Scientist: The target is a nuclear transport factor 2 family protein from Sphingobacterium.

Target sequence: MTTMNYSIAIIQAIHTFVNAADTRNTFVLAAVMHDAYQNIQDGFFEQKGIFIFSKTRYIELIETKRFGGSPRTIKIESIDERGNIAIAKVILESELLHFSSNITLVNENSEWKILYNVPSIRKKS

Starting minibinder sequence: EIELSLGEDSLALARSLYRQILRSRKRNGQSKPTKEEKEKVKEFLQKNFGVRSSEDFDFIFSLD

Backbone model:
């Protein structure tokens, strides 16, 4: 029994976003990100507080090796597709970190792009 | 739990990603991908979409 109906392109966009960041392929990464992208996270390394990164800043953090570069497994818990907007709950795990992300995507010109990423990040025991 | 199936849509999705890359570069006033940049895209598509044959890559890169 099928309980959900959503575009496979949404799932692929999420995988592309994560895998491009994890391999520092900012060429591919920039293509899947909306120009108005915002990364909203609680904490940055050892610093506490809310950090908001634009698309340009997020890519810069990847390029300068402040972010990314570690393989993460991807577990998509849910996708709520509402026409040309989708909201996904995604669990990511690297060797050292656990990410519980809320990811917003938009479809423009038949292209699903990542607009928001709101991770809750914890160190693994 | 929602899984990505690399089934019969895999090649079409890979080509769509390349189209998306071309559109993004055009929007930013950038040239088409160089040979070296296409090799990086090729590696990404091999690993993440399972694209392997030269015929499939020719199909994808025909969007140039």
């Amino acid at each position: 029994m099928t309980t959900m109906n959503y575009s496979i392109a949404i799932i692929q966009a999420i995988h592309t976003f994560v895998n491009a960041a994890d391999t520092r392929n900012t060429f591919v990464l920039a293509a899947v990100m909306h120009d108005a992208y915002q990364n909203i996270q609680d904490g940055f390394f050892e610093q506490k507080g809310i950090f908001i990164f634009s698309k340009t800043r997020y890519i810069e953090l990847i390029e300068t090796k402040r972010f990314g570069g570690s393989p993460r497994t991807i577990k998509i818990e849910s996708i709520d597709e509402r026409g040309n907007i989708a909201i996904a709950k995604v669990i990511l795990e690297s060797e050292l970190l656990h990410f519980s992300s809320n990811i917003t995507l938009v479809n423009e010109n038949s292209e699903w792009k990542i607009l928001y990423n709101v991770p809750s990040i914890r160190k693994k025991s | 739990e929602i899984e990505l199936s690399l089934g019969e849509d895999s090649l079409a999705l890979a080509r769509s990603l390349y189209r998306q890359i071309l559109r993004s570069r055009k929007r930013n006033g950038q040239s088409k991908p160089t040979k070296e940049e296409k090799e990086k895209v090729k590696e990404f598509l091999q690993k993440n979409f399972g694209v392997r044959s030269s015929e499939d890559f020719d199909f994808i890169f025909s969007l140039d």

Colleague: Every structure and binding outcome here is predicted by computation, not measured.

Scientist: Tighter or looser binding after the binder mutations E1->D and Q20->Y?

Colleague: Much looser, by prediction. In the starting design, binder E1 rests against target K75, and binder Q20 hydrogen-bonds to the backbone of target A31 and W112. Tyrosine may fit that site poorly, but the variant cannot be placed reliably, so the cause is uncertain.

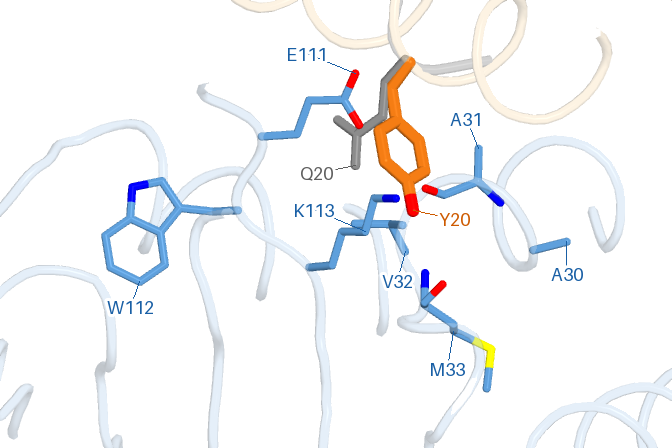
Q20->Y overlaid on the earlier pose near target A31, E111 and W112, with the old side chain gray, the new one orange and target residues blue. Here and below, any dashes link polar atoms that lie close in one sampled model; the description keeps to bonds found in a majority of the models.

Scientist: Does the variant with R27->N and E37->Q bind more tightly or more loosely than the starting design?

Colleague: More tightly, as modelled, and it becomes the working design. Binder R27 sits near target K113, so neutral asparagine plausibly relieves repulsion between positive charges. Binder Q37 keeps glutamate's contact with target F27, and binder K40 gains a backbone hydrogen bond with target N25. Neither mutation can be credited alone.

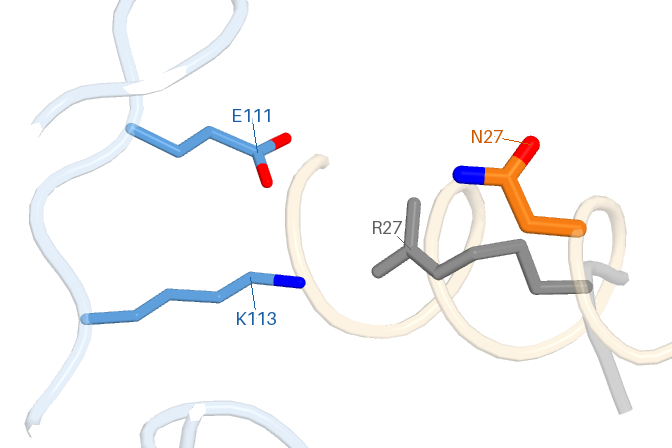
R27->N beside target E111 and K113.

Scientist: Should I expect I21->L and R23->M to leave binding intact, or change it?

Colleague: Expect a large change for the worse. Binder I21 lies against target F27 and A31, while binder R23 forms a salt bridge with target E111. Methionine cannot pair charges, and leucine branches differently from isoleucine. Either could matter, though no dependable pose emerges to show it.

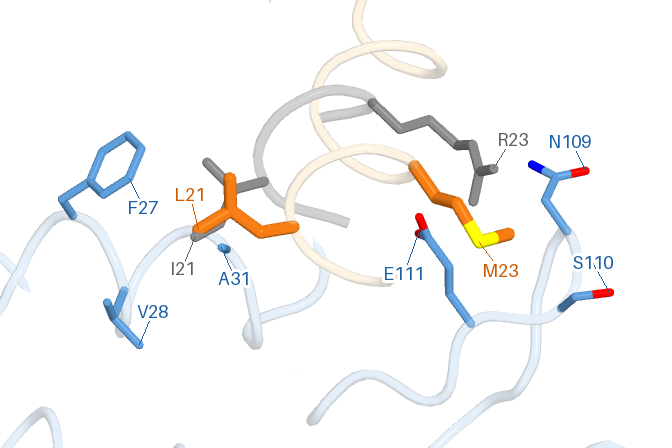
I21->L and R23->M with target F27, A31 and E111.

Scientist: How should the variant with E3->W and R19->Y rank against the working design?

Colleague: Below it in predicted binding. Both original residues only graze the target. Binder W3 reaches target H15, and binder Y19 finds no lasting partner. The binder shifts, and its I2 loses contact with target I11 and a backbone hydrogen bond to target I76, which may outweigh the new packing.

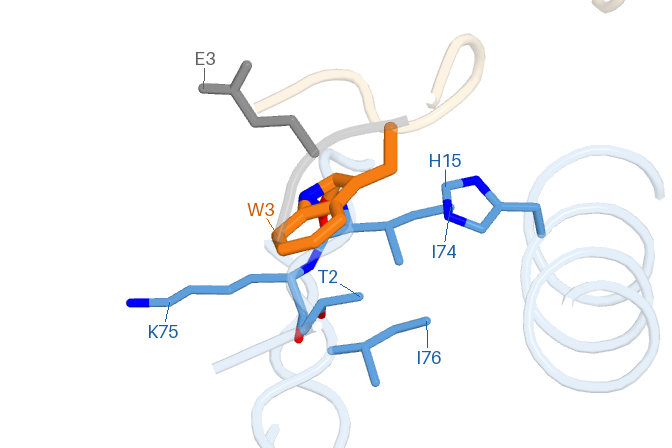
E3->W near target H15 and I76, with the old binder overlaid on the new pose.

Scientist: Do L4->H and Q20->R improve binding, or are they a liability?

Colleague: Together, a predicted liability. Binder L4 covers target I8, I11 and H15, whereas the more polar histidine keeps only I11. Binder R20 loses glutamine's hydrogen bond to target A31, and binder R23 loses its salt bridge to target E111. Both regions appear to suffer.

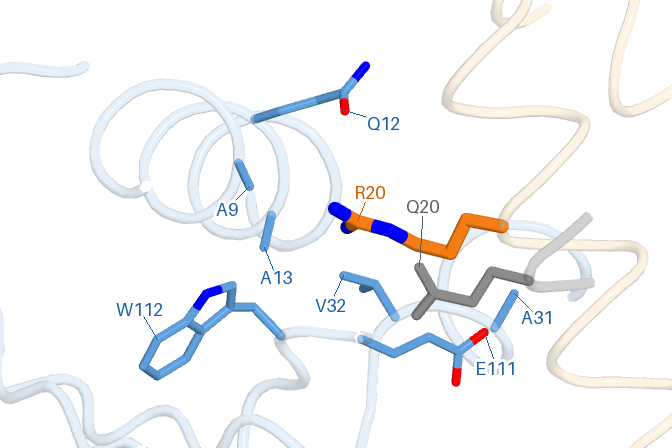
Q20->R among target Q12, A31, E111 and W112.

Scientist: Would Q20->R with K40->E count as affinity maturation?

Colleague: No, predicted affinity erodes. Here binder R20 keeps the bond to target A31, adds one to target W112 and pairs with target E111. But binder E40 loses lysine's backbone hydrogen bond with target N25, and binder P33 leaves target F27. Gains at one site need not cover losses at another.

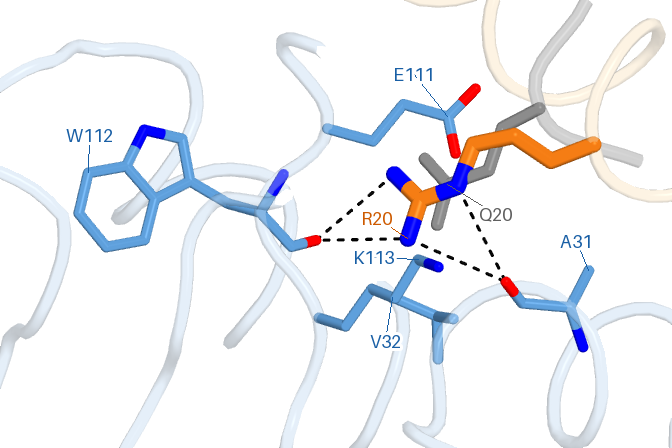
Q20->R with target A31, E111 and W112.

Scientist: Tighter or looser after R25->V and K40->P?

Colleague: Far looser, as computed. Binder V25 still touches target F27, and binder P40 retains the backbone bond with target N25, so the contacts don't explain it. Proline disrupts helices and valine suits them poorly, so strain in the binder's helices is a possible cause.

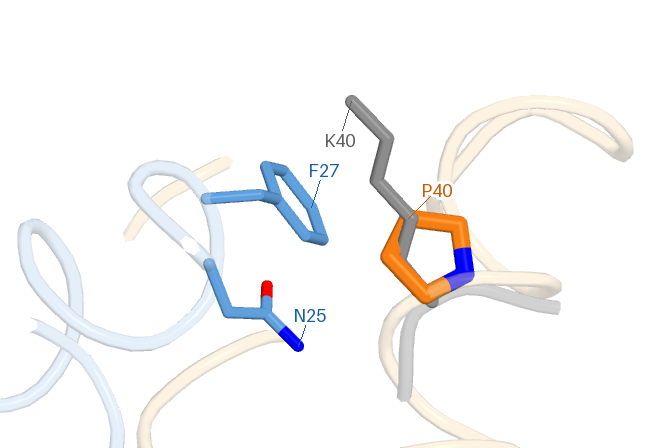
K40->P beside target N25 and F27.

Scientist: With L17->K and Q20->L, does the binder hold more tightly or more loosely than the working design?

Colleague: Much more loosely, the prediction says, with no trustworthy placement. Binder L17 ordinarily leans on target T16, and binder Q20 bonds to the backbone of target A31. Lysine may push a charge into a packed spot, while leucine's side chain cannot hydrogen-bond.

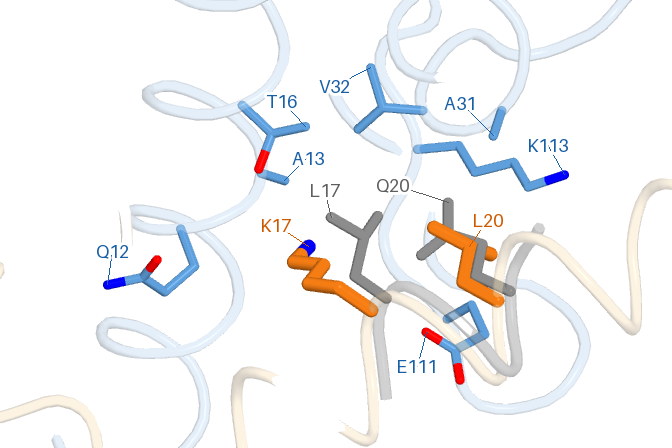
L17->K and Q20->L near target T16, A31 and E111.

Scientist: Should I expect P33->W and F49->D to change binding?

Colleague: Yes, expect it to be far worse. Binder P33, in the loop between helices, meets target F27, and binder F49 lies against target Q12. Tryptophan may crowd the loop and aspartate gives up an aromatic surface, but the variant's pose is too uncertain to tell.

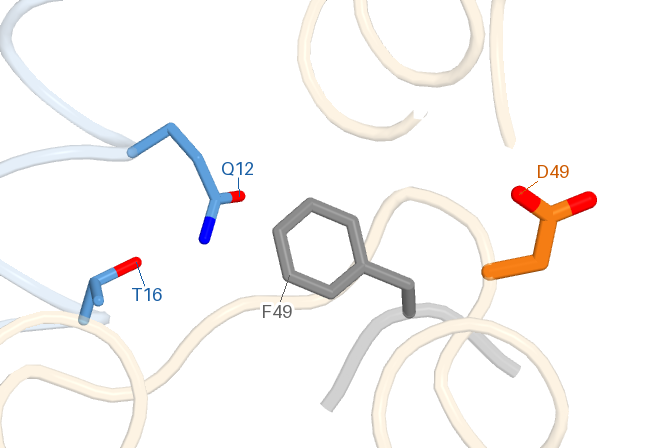
F49->D overlaid on the earlier pose, beside target Q12 and T16.

Scientist: Where does the variant with F44->Y and F49->Y rank?

Colleague: Above the working design in predicted binding, so both mutations carry forward. Binder Y44 preserves the ring's packing against target T16, N19, A20 and V28. Binder Y49 now hydrogen-bonds to target Q12 where phenylalanine only packed, suggesting that a hydroxyl suits this polar neighbor. Other contacts rearrange too, including loss of binder Q20's bond to target A31.

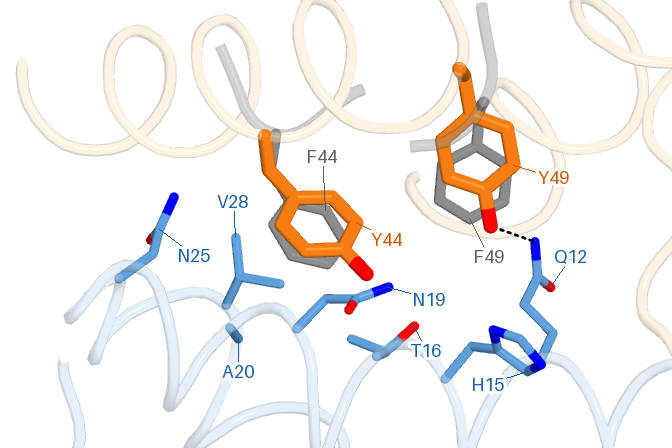
F44->Y and F49->Y with target Q12, T16, N19, A20 and V28.

Scientist: Are L4->Y and Y44->F an improvement or a liability?

Colleague: Neither; they are predicted to be about neutral, and the working design stays. Binder Y4 trades target I8 for Q12 while keeping I11 and H15. Binder F44 covers the same patch as tyrosine, suggesting the ring matters more than the hydroxyl, unless the mutations offset each other.

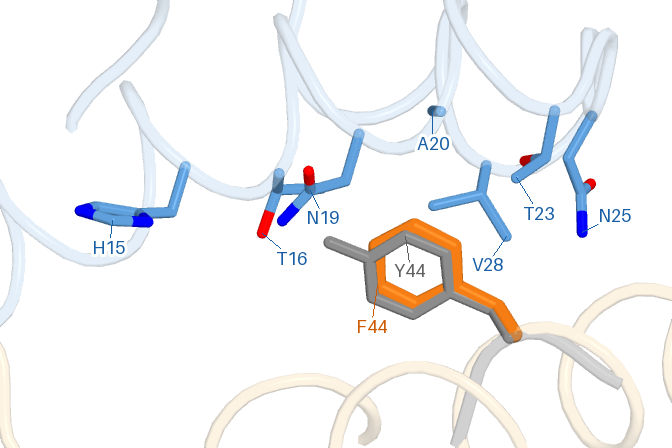
Y44->F against target T16, N19, A20 and V28.

Scientist: Would I2->A with K40->E mature affinity?

Colleague: No, computed affinity falls. Binder A2 keeps the backbone bond to target I76 but lacks isoleucine's reach to target S78 and I79. Binder E40 keeps the bond with target N25 but loses lysine's packing against target F27. Reduced packing may be responsible, along with binder N48's lost hydrogen bond to target N19.

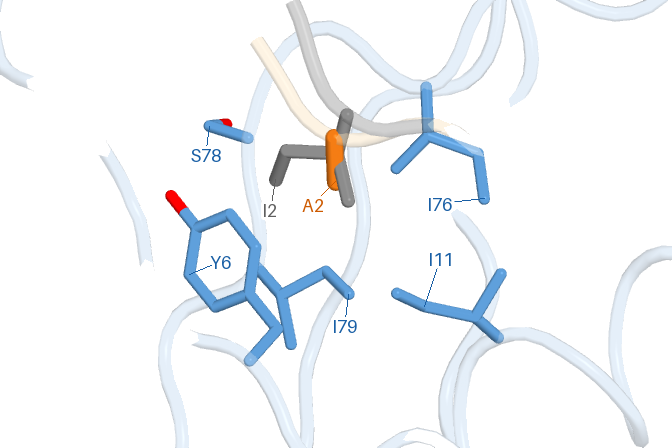
I2->A among target I11, I76, S78 and I79.

Scientist: Tighter or looser with R23->N and Q37->L?

Colleague: Far looser in the prediction, which settles on no reliable arrangement. In the working design, binder R23 lies along target E111 and bonds to the backbone of target S110, while binder Q37 touches target F27. Asparagine may be too short to replace arginine, though the leucine could also contribute.

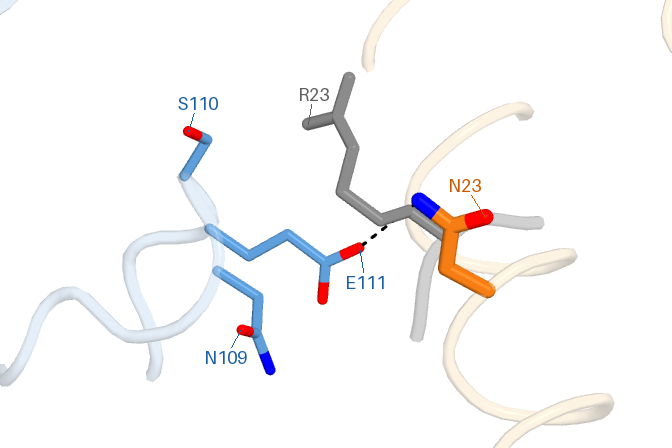
R23->N near target N109, S110 and E111.

Scientist: Does the variant with R23->H and Y49->I bind more tightly or more loosely?

Colleague: More loosely, as modelled. Binder H23 still touches target E111 but loses the bond to target S110. Binder I49 has no steady partner, giving up tyrosine's bond to target Q12, and binder N48 no longer bonds to target N19. These missing hydrogen bonds plausibly explain the decline.

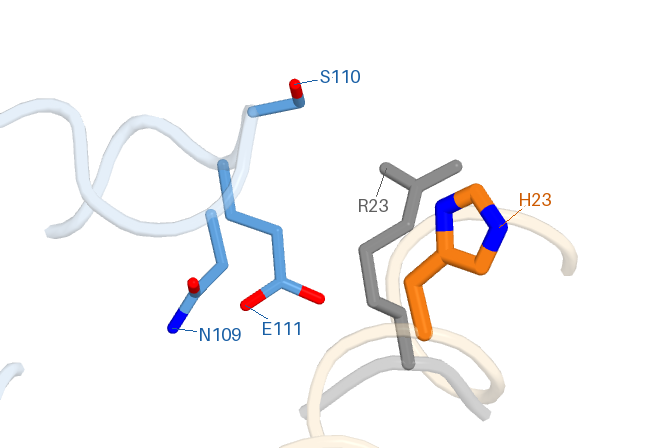
R23->H near target N109, S110 and E111.

Scientist: Should I expect I2->Y and Q20->K to leave binding intact, or change it?

Colleague: Expect it roughly intact; neither mutation is kept. Binder Y2 retains the backbone bond to target I76, losing target I11 and I79 but gaining E77. Binder K20 preserves glutamine's bond to target W112 and adds a salt bridge with target E111. Gains and losses may balance.

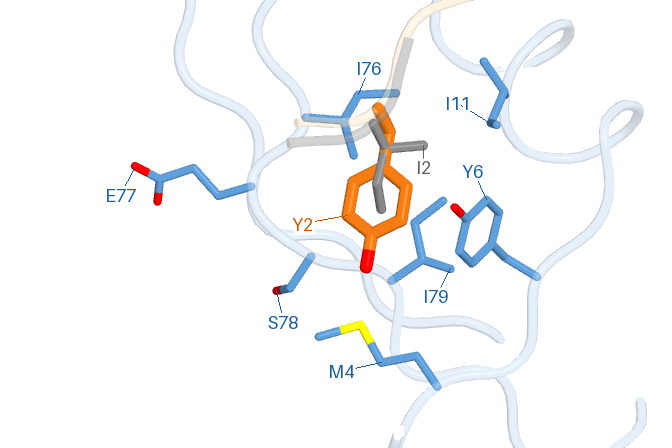
I2->Y among target Y6, I76, E77 and S78.

Scientist: Would R25->A with K40->M be affinity-maturing?

Colleague: Yes, predicted affinity rises, and both join the working design. Binder A25 only brushes target F27, where arginine packed. Binder M40 keeps lysine's contacts with target N25 and F27 and adds packing against N25, so a long, uncharged chain may suit that surface. Binder Q20 also regains its bond to target A31, and binder I21 reaches target V28.

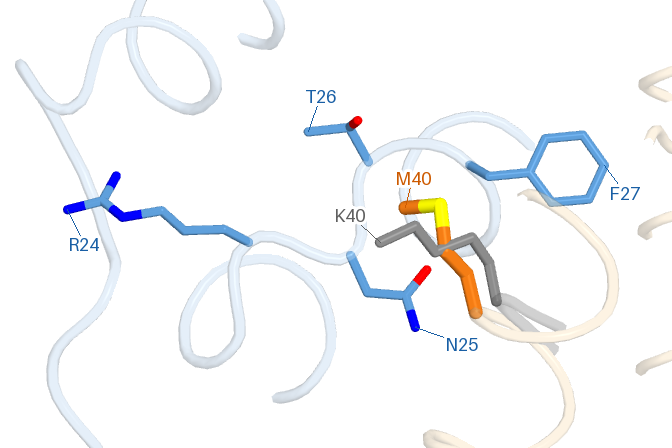
K40->M beside target N25 and F27.

Scientist: Which design is best overall?

Colleague: The one carrying R25->A, R27->N, E37->Q, K40->M, F44->Y and F49->Y, which is predicted to bind far better than the start.

Its sequence: EIELSLGEDSLALARSLYRQILRSAKNNGQSKPTKEQKEMVKEYLQKNYGVRSSEDFDFIFSLD

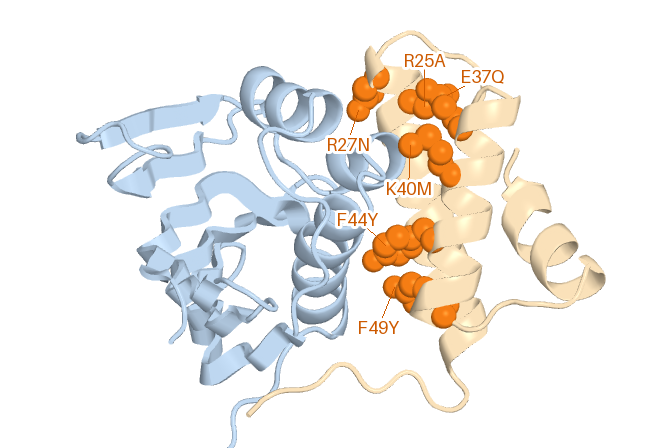
The whole final complex, with the target pale blue, the binder pale orange and side chains that differ from the start as orange spheres.

Scientist: What does this target want from a binder?

Colleague: The mutations come in pairs, so preferences at single positions are inferences. The predictions favor sizeable hydrophobic side chains at binder positions 2 and 4, around target I11, with the backbone bond to target I76 preserved. They favor surrounding target F27 with binder I21, P33, Q37, M40 and V41. An aromatic ring suits binder position 44, over target T16, N19, A20 and V28, while binder N48 and Y49 supply hydrogen bonds to target N19 and Q12.

At binder position 20, they favor a hydrogen-bond donor that reaches the backbone of target A31 or W112: glutamine, or perhaps lysine, though both arginine variants fare worse. Arginine is favored at binder position 23, beside target E111, and a neutral residue at binder position 27, near target K113.

On the binder, the predictions argue against shrinking I2, replacing R23, placing leucine or tyrosine at 20, putting glutamate or proline at 40, or removing the ring at 49.